Design review of an antibody Fv against a Succinatimonas anti-sigma factor antagonist

A helix-borne phenylalanine, surrounded by side chains from both antibody chains, was the most distinctive residue of this site on the Succinatimonas anti-sigma factor antagonist. All structures and outcomes here were computed, with each effect judged from a modelled interface and nothing measured in a laboratory.

Target sequence: MKITPENFEKYTILTVEGRVDATTAETFYTQTAEFLEKDNKPLLLDFSNLEYISSAGLRSVLKIAKNCQTKHLFFACFALQKPVADVFKFSGFNTIIKIFADKDSAIASLTC

Starting Fv: VH: EVQLQQSGPELVKPGASVKVSCKASGYSGDFIRTYWVKQNHGESLEWIAYINNFIDKPFYNQKFQGKATVTLDKSSSTAFMHLNSLTSEDSAVYYCARYDDFFQFWGQGTLVTVSA VL: QAVVTQESALTTSPGETVTLTCRSSTGAVGGGQFPNWVQEKPDHLFSGLIGVNNNRAPGVPARFSGSLTGDKAVLTITGAQTEDEAIYFCALQTVSQTVFGGGTKLTVL

Predicted complex (target, then binder):
């Protein structure tokens, strides 16, 4: 599991690669939380290279979403591959986490 | 260690109601779904209902719509199932299960006997 | 409501490969119906074997595998053991429902 940051003037994009499972979910949360604390900007997660997410990974996403909510910062995920999108739908996470089809849609939503 | 402890056996008369509890211990996170399952004569399993723990929404098997009501107290990690208007057809063992990627955690079962 | 169909009983021998199947009355398994496999051993000892995306639960032996073949879910036991004698339930999950099959009683002689 690899996280690559892109820090823009008005938001941060984190590209997440590989698997977010029981063995990597804590690292995913910790690294993401550090970027959020440092930059204190709207946060977008690029899941285009995320192959798998477990319930532990979903809980980490929820914790990040709650952190953003507390700071009044926009948070969304985008470009989910079908297996990951199905897990979000199955768990009901797609009703509580903002999810966009692509990067451009997610960025456009920042002004809403 | 995750453990699911269900309330004890119930012996009741037709027309009565029962409330079965299921307490999870040894787990600090939220489960994705909390299930209730009926086992008839120690054979088939039939889902009754589940609660999606993230959106706090129950989903019912149509067969049990109006018969069962399920709730979850997150502060105590305790799930509840209320069965009303009991008949002999409701005599069974009832299980709770907590789902988190797998049906990994099951309660010990609660025997409900409806007898005139 | 969907009907989930499994073999009622199968017999195998130690070391053999056995396959259990799971079908849905409402269409192909997959594409919105997520299979789960649950084992019931004597004295109502339930344990999850295979979960979402055919992942094996922690502590489940590698001889158990889940797959999708055609329109059905399949549980394969490669090199069955005497302790594998149990009832195996298939459960098909959607966002709103979960339906159990009737269970397959596996005998290992």

Antibody residues are labelled HC (heavy chain) or LC (light chain) and numbered sequentially along each chain; unlabelled residues belong to the target. At the start, that phenylalanine, Phe90, lay against HC Arg33, HC Tyr99, LC Phe34 and LC Gln93. HC Asp101 hydrogen-bonded to Ser55, HC Asp100 formed a salt bridge with Arg59, and LC Asn55 hydrogen-bonded to Tyr52. Each step was built on and compared with the reference, the best design up to then.

Step 1 changed HC aspartate 30 to phenylalanine and LC glycine 30 to aspartate. The HC residue had made a backbone hydrogen bond with Arg59, while the glycine had no lasting contact. Predicted affinity rose sharply, and this became the reference. HC Phe30 lay against Arg59, HC Phe54 gained Leu58 and Ser91, and HC Ile32 gained Phe90, although HC Asp100 lost its bonds to Ser55 and Arg59. Aromatic rings pack well along arginine, which may explain the gain, but LC Asp30, still off the target, could have helped indirectly.

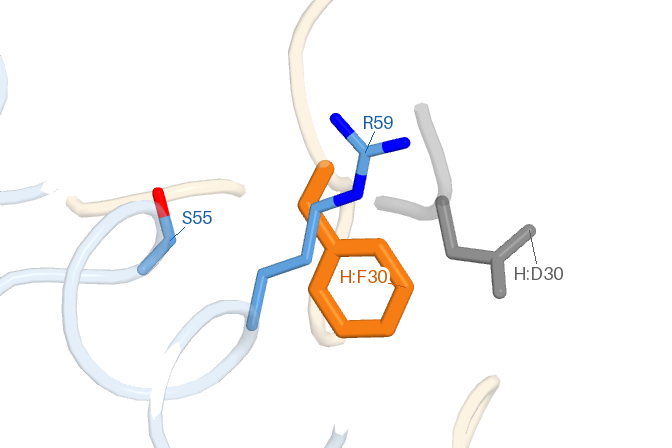
HC aspartate 30 to phenylalanine beside Ser55 and Arg59, with the old side chain gray, the new one orange and target residues blue. Each close-up shows one of several predicted models, with close polar atoms joined by dashes; some don't hold up in repeat predictions, and the text doesn't count them.

Step 2 combined HC isoleucine 32 to phenylalanine, arginine 33 to lysine, phenylalanine 54 to valine and tyrosine 99 to asparagine. The isoleucine had touched Ser55, Phe90 and Ser91, and the phenylalanine Leu58, Leu62, Ser91 and Phe93. The arginine and tyrosine had flanked Phe90, the arginine also bonding to its backbone. The variant was predicted to bind far worse. HC Lys33 kept the arginine's contacts and HC Phe32 reached Leu58, Arg59 and Phe93, but HC Val54 met only Phe93 and Ile96, and HC Asn99 left the target. Thinner packing around Phe90 was one plausible cost.

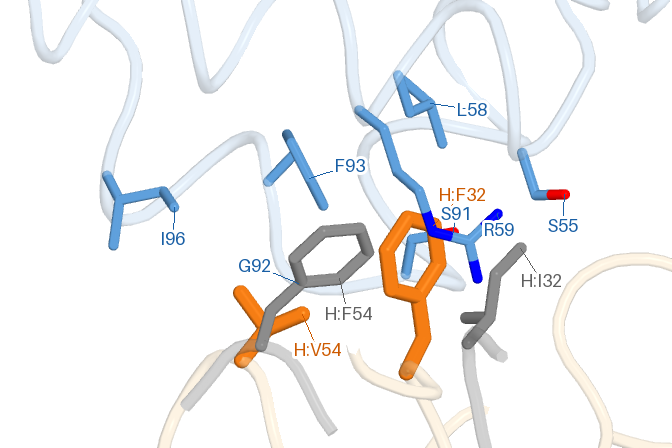
HC isoleucine 32 to phenylalanine and phenylalanine 54 to valine, with Leu58, Arg59 and Phe93.

Step 3 made HC serine 28 to glutamate, phenylalanine 30 to glutamate, phenylalanine 54 to alanine and tyrosine 99 to phenylalanine. The serine had grazed Arg59, and the rings had rested on Arg59, the Leu58 to Phe93 hydrophobic patch and Phe90, respectively. The set was computed to be unfavorable. HC Phe99 still covered Phe90, but HC Ala54 retained only Phe93. Neither glutamate formed a salt bridge with Arg59, HC Glu30 bonding only through backbone, so added charge apparently did not repay lost packing.

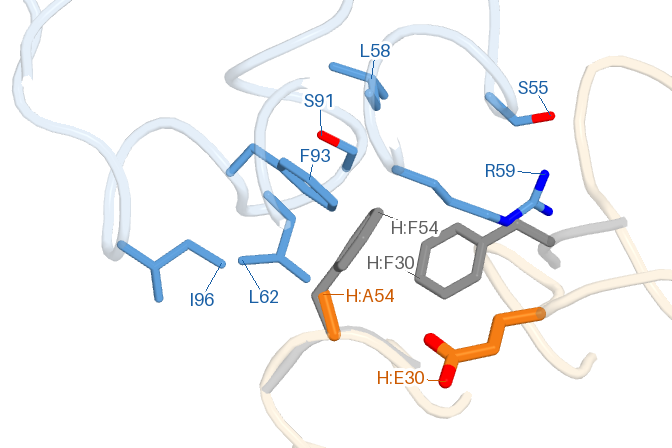
HC phenylalanine 54 to alanine and phenylalanine 30 to glutamate, with Leu58, Arg59, Leu62 and Phe93.

Step 4 took HC phenylalanine 30 to glycine, phenylalanine 54 to methionine and tyrosine 99 to tryptophan, with LC phenylalanine 34 to valine. The HC rings had covered Arg59, the hydrophobic patch and Phe90, and the LC ring Asp86, Val87 and Phe90. Predicted affinity fell steeply. The complex could not be modelled reliably, perhaps because so much aromatic packing was disturbed at once.

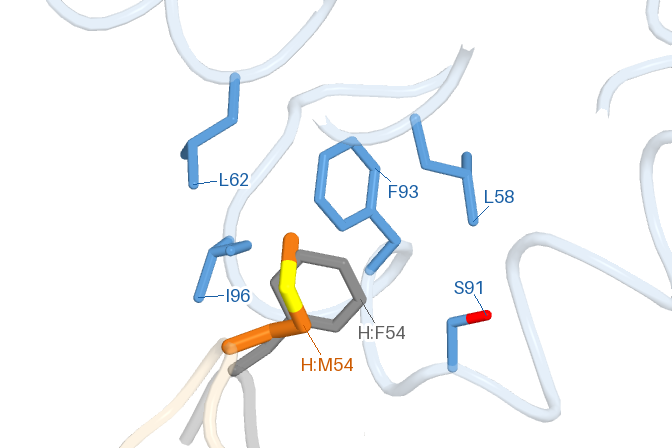
HC phenylalanine 54 to methionine, with Leu58, Leu62 and Phe93.

Step 5 paired HC isoleucine 32 to threonine with LC phenylalanine 34 to arginine. Both old residues had touched Phe90, the former also meeting Ser55 and Ser91, the latter Asp86 and Val87. The pair was computed to be strongly unfavorable. No trustworthy pose emerged, though a charge beside Val87 and Phe90 could have been costly to bury.

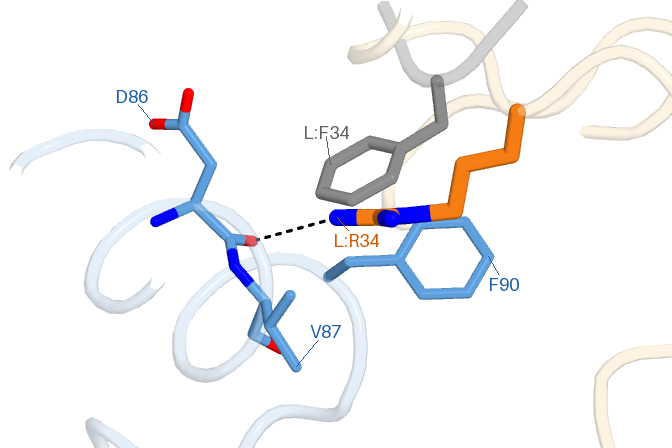
LC phenylalanine 34 to arginine, with Asp86, Val87 and Phe90.

In step 6, HC isoleucine 32 to serine accompanied LC glycine 31 to tyrosine. The isoleucine had spanned Ser55, Phe90 and Ser91, and the glycine had brushed Asp86. This design was predicted to bind worse. HC Ser32 hardly reached Ser55, LC Tyr31 found no partner, and LC Gly32 lost a backbone hydrogen bond with Asp86. Serine was probably too short to replace the isoleucine's packing.

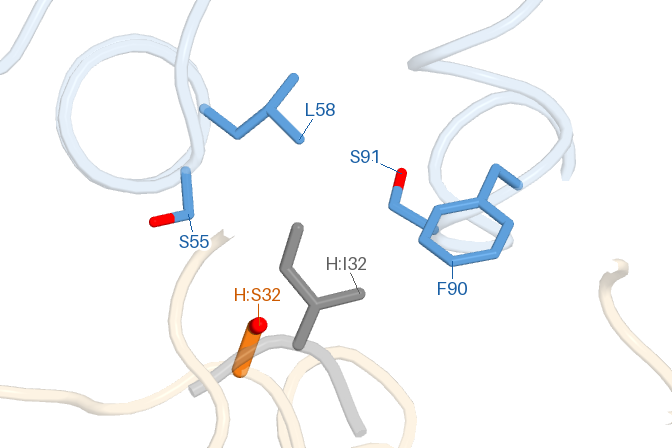
HC isoleucine 32 to serine, with Ser55, Phe90 and Ser91.

Step 7 brought HC arginine 33 to phenylalanine, phenylalanine 54 to leucine and isoleucine 55 to tyrosine, plus LC valine 95 to glutamate. The arginine had gripped Phe90 and the phenylalanine the hydrophobic patch; the isoleucine had skimmed Gly92, Thr95 and Ile96, and the valine had touched Lys89. A large fall in predicted affinity followed. HC Phe33 touched Phe90 without the hydrogen bond, HC Leu54 kept only Phe93, HC Tyr55 met Gly92, and LC Glu95 did not pair with Lys89. The missing bond and reduced patch coverage were likely contributors.

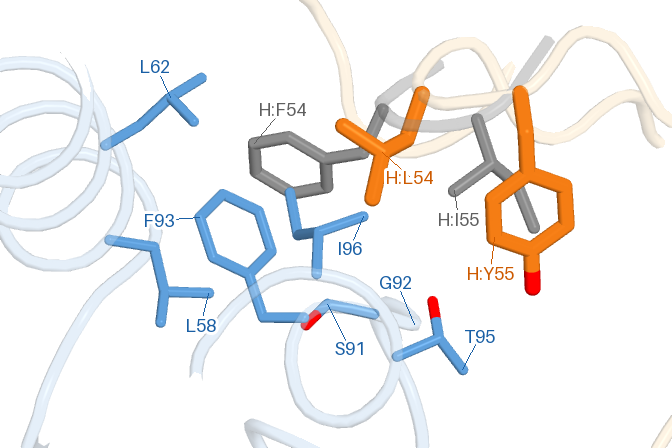
HC phenylalanine 54 to leucine and isoleucine 55 to tyrosine, with Leu58, Gly92, Phe93 and Ile96.

Step 8 tried HC isoleucine 32 to leucine and LC phenylalanine 34 to aspartate, replacing residues that had linked Phe90 to Ser55 and Ser91 on one side and to Asp86 and Val87 on the other. The result was predicted to bind much worse. HC Leu32 kept only Ser91 and LC Asp34 only Phe90. Leucine's different branching may have fitted poorly, and a carboxylate near Asp86 may have been repelled.

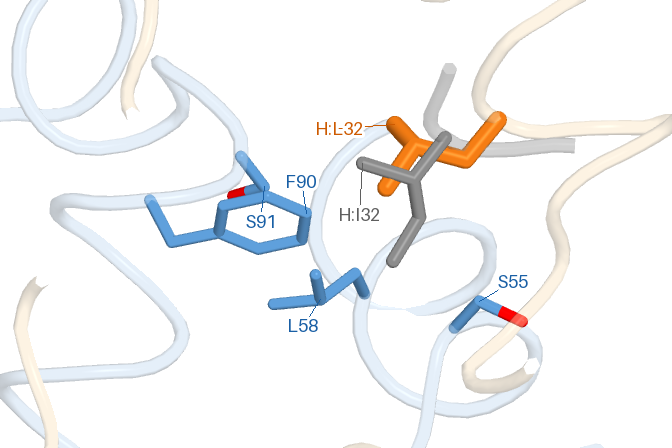
HC isoleucine 32 to leucine, with Ser55, Phe90 and Ser91.

Step 9 joined HC arginine 33 to alanine with LC phenylalanine 34 to isoleucine. Both had packed against Phe90, with the arginine also bonding to its backbone. Predicted affinity fell a long way, and the pose was left uncertain. Alanine could supply neither the arginine's reach nor its side-chain hydrogen bond, a possible cause.

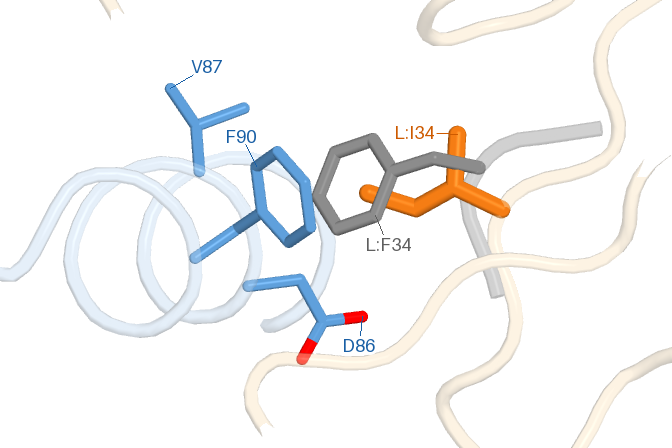
LC phenylalanine 34 to isoleucine, with Asp86, Val87 and Phe90.

Step 10 made HC arginine 33 to tryptophan and phenylalanine 54 to asparagine, at the residues that had held Phe90 and the hydrophobic patch. These changes were computed to be highly unfavorable. Without a dependable structure the reason stayed open, but a small polar amide seemed a poor match for Leu58, Leu62 and Phe93.

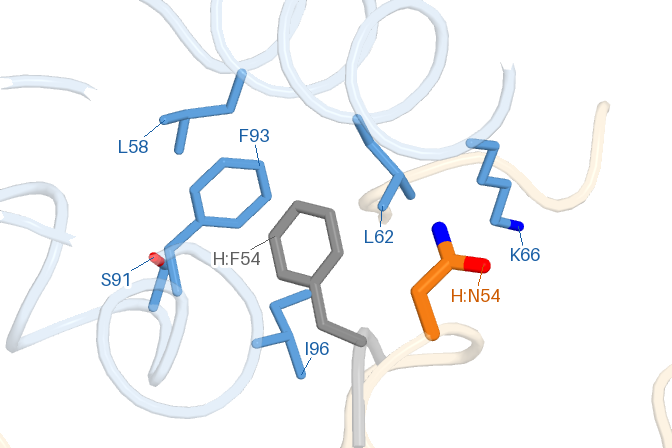
HC phenylalanine 54 to asparagine, with Leu58, Leu62 and Phe93.

Step 11 coupled HC isoleucine 32 to threonine with LC asparagine 53 to valine. The isoleucine had contacted Ser55, Phe90 and Ser91, and the asparagine Tyr52. Predicted affinity fell. HC Thr32 only grazed Ser55, LC Val53 lost Tyr52, and the bond between LC Gly32 and Asp86 disappeared. Both replacements seemed to lack reach.

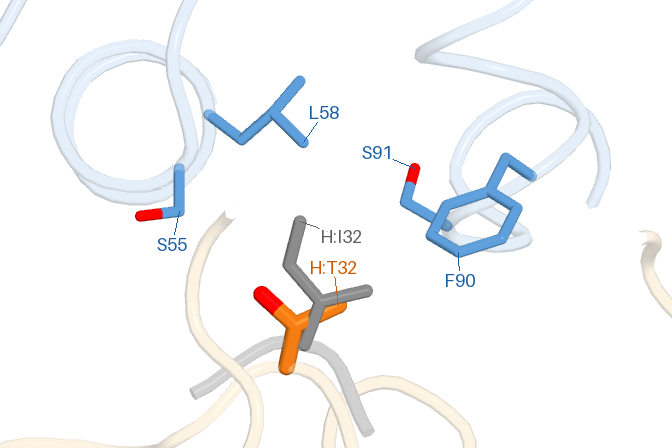
HC isoleucine 32 to threonine, with Ser55, Phe90 and Ser91.

Step 12 introduced HC serine 28 to threonine and isoleucine 32 to glutamate, with LC asparagine 53 to methionine and glutamine 93 to leucine. The old residues had, in order, brushed Arg59, spanned Ser55 to Ser91, rested on Tyr52 and touched Phe90. The design was predicted to bind better and became the reference. HC Glu32 hydrogen-bonded to Ser55, LC Met53 extended across Tyr52, Pro83 and Val87, and LC Leu93 stayed on Phe90, while HC Thr28 made no stable contact. Longer reach and a nonpolar neighbor for Phe90 may have outweighed losses at Leu62, Asp86 and Lys89, though no change was tested alone.

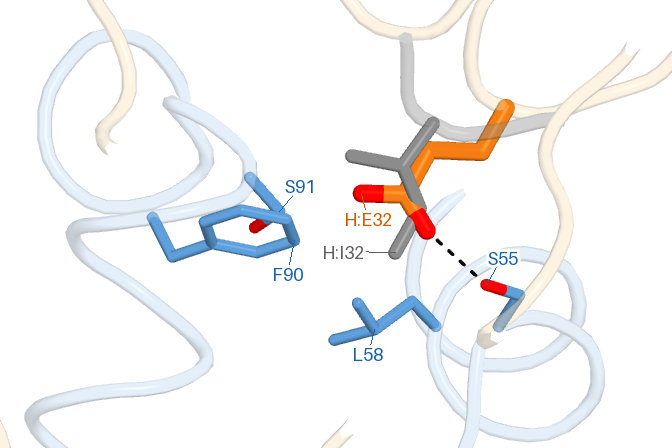
HC isoleucine 32 to glutamate, with Ser55, Phe90 and Ser91.

Step 13 changed HC phenylalanine 102 to tyrosine and LC glycine 31 to aspartate. The phenylalanine had no consistent target contact, and the glycine had skimmed Asp86. Predicted affinity was essentially unchanged, so the reference stood. HC Tyr102 stayed off the target. LC Asp31 formed a salt bridge with Lys82 but sat near Asp86, and attraction and repulsion may have cancelled.

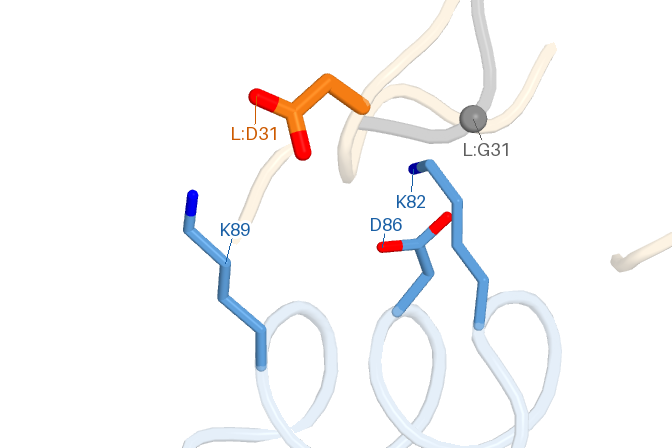
LC glycine 31 to aspartate, with Lys82, Asp86 and Lys89.

Step 14 made LC glycine 31 to methionine and phenylalanine 34 to alanine, where the glycine had brushed Asp86 and the ring had covered Asp86, Val87 and Phe90. The pair was computed to be about neutral and was not kept. LC Met31 scarcely met Asp86, LC Ala34 retained Phe90, and LC Val52 gained Tyr52 as LC Asn55 lost its hydrogen bond there. The ring thus appeared dispensable in this reference, possibly because LC Met53 now reached Val87.

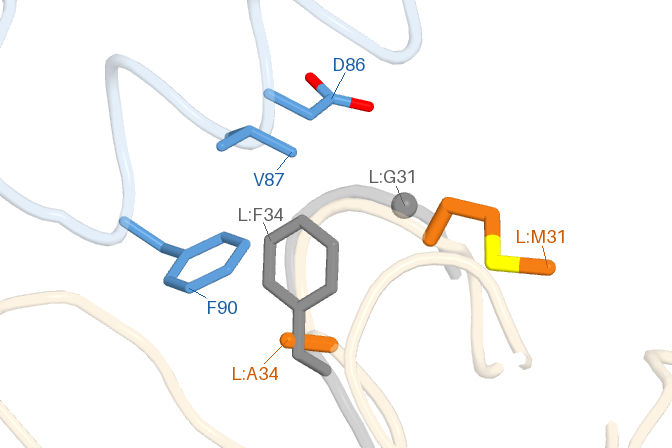
LC phenylalanine 34 to alanine and glycine 31 to methionine, with Asp86, Val87 and Phe90.

Step 15 combined HC arginine 33 to leucine, tyrosine 99 to valine and aspartate 101 to serine with LC asparagine 55 to aspartate. The arginine and tyrosine had held Phe90, the aspartate had packed against Ser54 and bonded to the side chain and backbone of Ser55, and the asparagine had bonded to Tyr52. Predicted affinity fell drastically. No convincing pose remained, plausibly because anchors across the whole site were altered together.

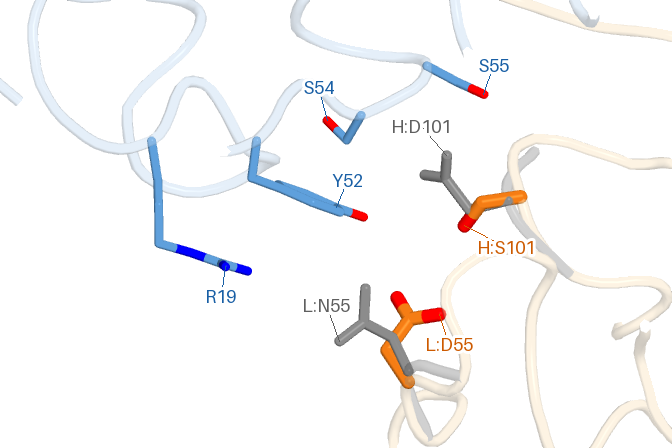
HC aspartate 101 to serine and LC asparagine 55 to aspartate, with Tyr52, Ser54 and Ser55.

Step 16 paired LC glycine 31 to aspartate with LC proline 35 to valine. The glycine had lightly touched Asp86, and the proline had no persistent contact. The pair was computed to be favorable and was kept. LC Asp31 again bridged to Lys82 while lying near Asp86, and LC Gly32 regained its backbone bond with Asp86. Since the same aspartate had brought no gain in step 13, LC Val35, itself off the target, may have helped by letting the loop settle differently.

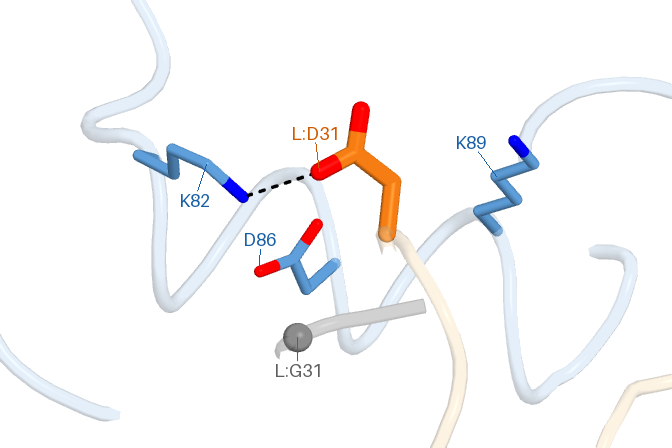
LC glycine 31 to aspartate, with Lys82, Asp86 and Lys89.

The step 16 design was the best overall, with a confidently modelled interface and a predicted affinity far above the start. It carried HC Thr28, Phe30 and Glu32, and LC Asp30, Asp31, Val35, Met53 and Leu93.

Final Fv: VH: EVQLQQSGPELVKPGASVKVSCKASGYTGFFERTYWVKQNHGESLEWIAYINNFIDKPFYNQKFQGKATVTLDKSSSTAFMHLNSLTSEDSAVYYCARYDDFFQFWGQGTLVTVSA VL: QAVVTQESALTTSPGETVTLTCRSSTGAVDDGQFVNWVQEKPDHLFSGLIGVMNNRAPGVPARFSGSLTGDKAVLTITGAQTEDEAIYFCALLTVSQTVFGGGTKLTVL

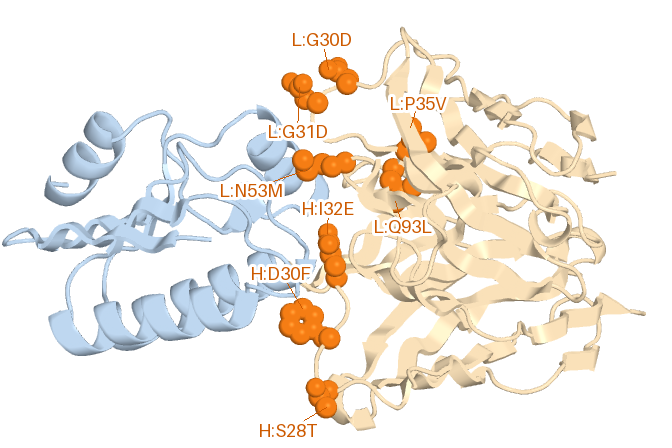
The final complex, with the target pale blue, the binder pale orange and side chains that differ from the start as orange spheres.

The predictions favored enclosing Phe90 with HC Arg33, which also bonded to its backbone, an aromatic ring at HC 99, and nonpolar LC Leu93. They favored HC Phe54 over Leu58 and Phe93, and HC Phe30 along Arg59, with HC Asp100 supplying the salt bridge. Ser55 was best served by the carboxylates of HC Asp101 and Glu32, and Tyr52 by LC Asn55 and a long, flexible LC Met53. LC Asp31 paired with Lys82 but brought a predicted gain only alongside LC Val35.

The predictions argued against replacing HC Arg33 or Phe54, against short polar residues, leucine or phenylalanine at HC 32, and against charge at LC 34, where alanine was tolerated. Because every step bundled changes, these preferences remained inferences from combinations.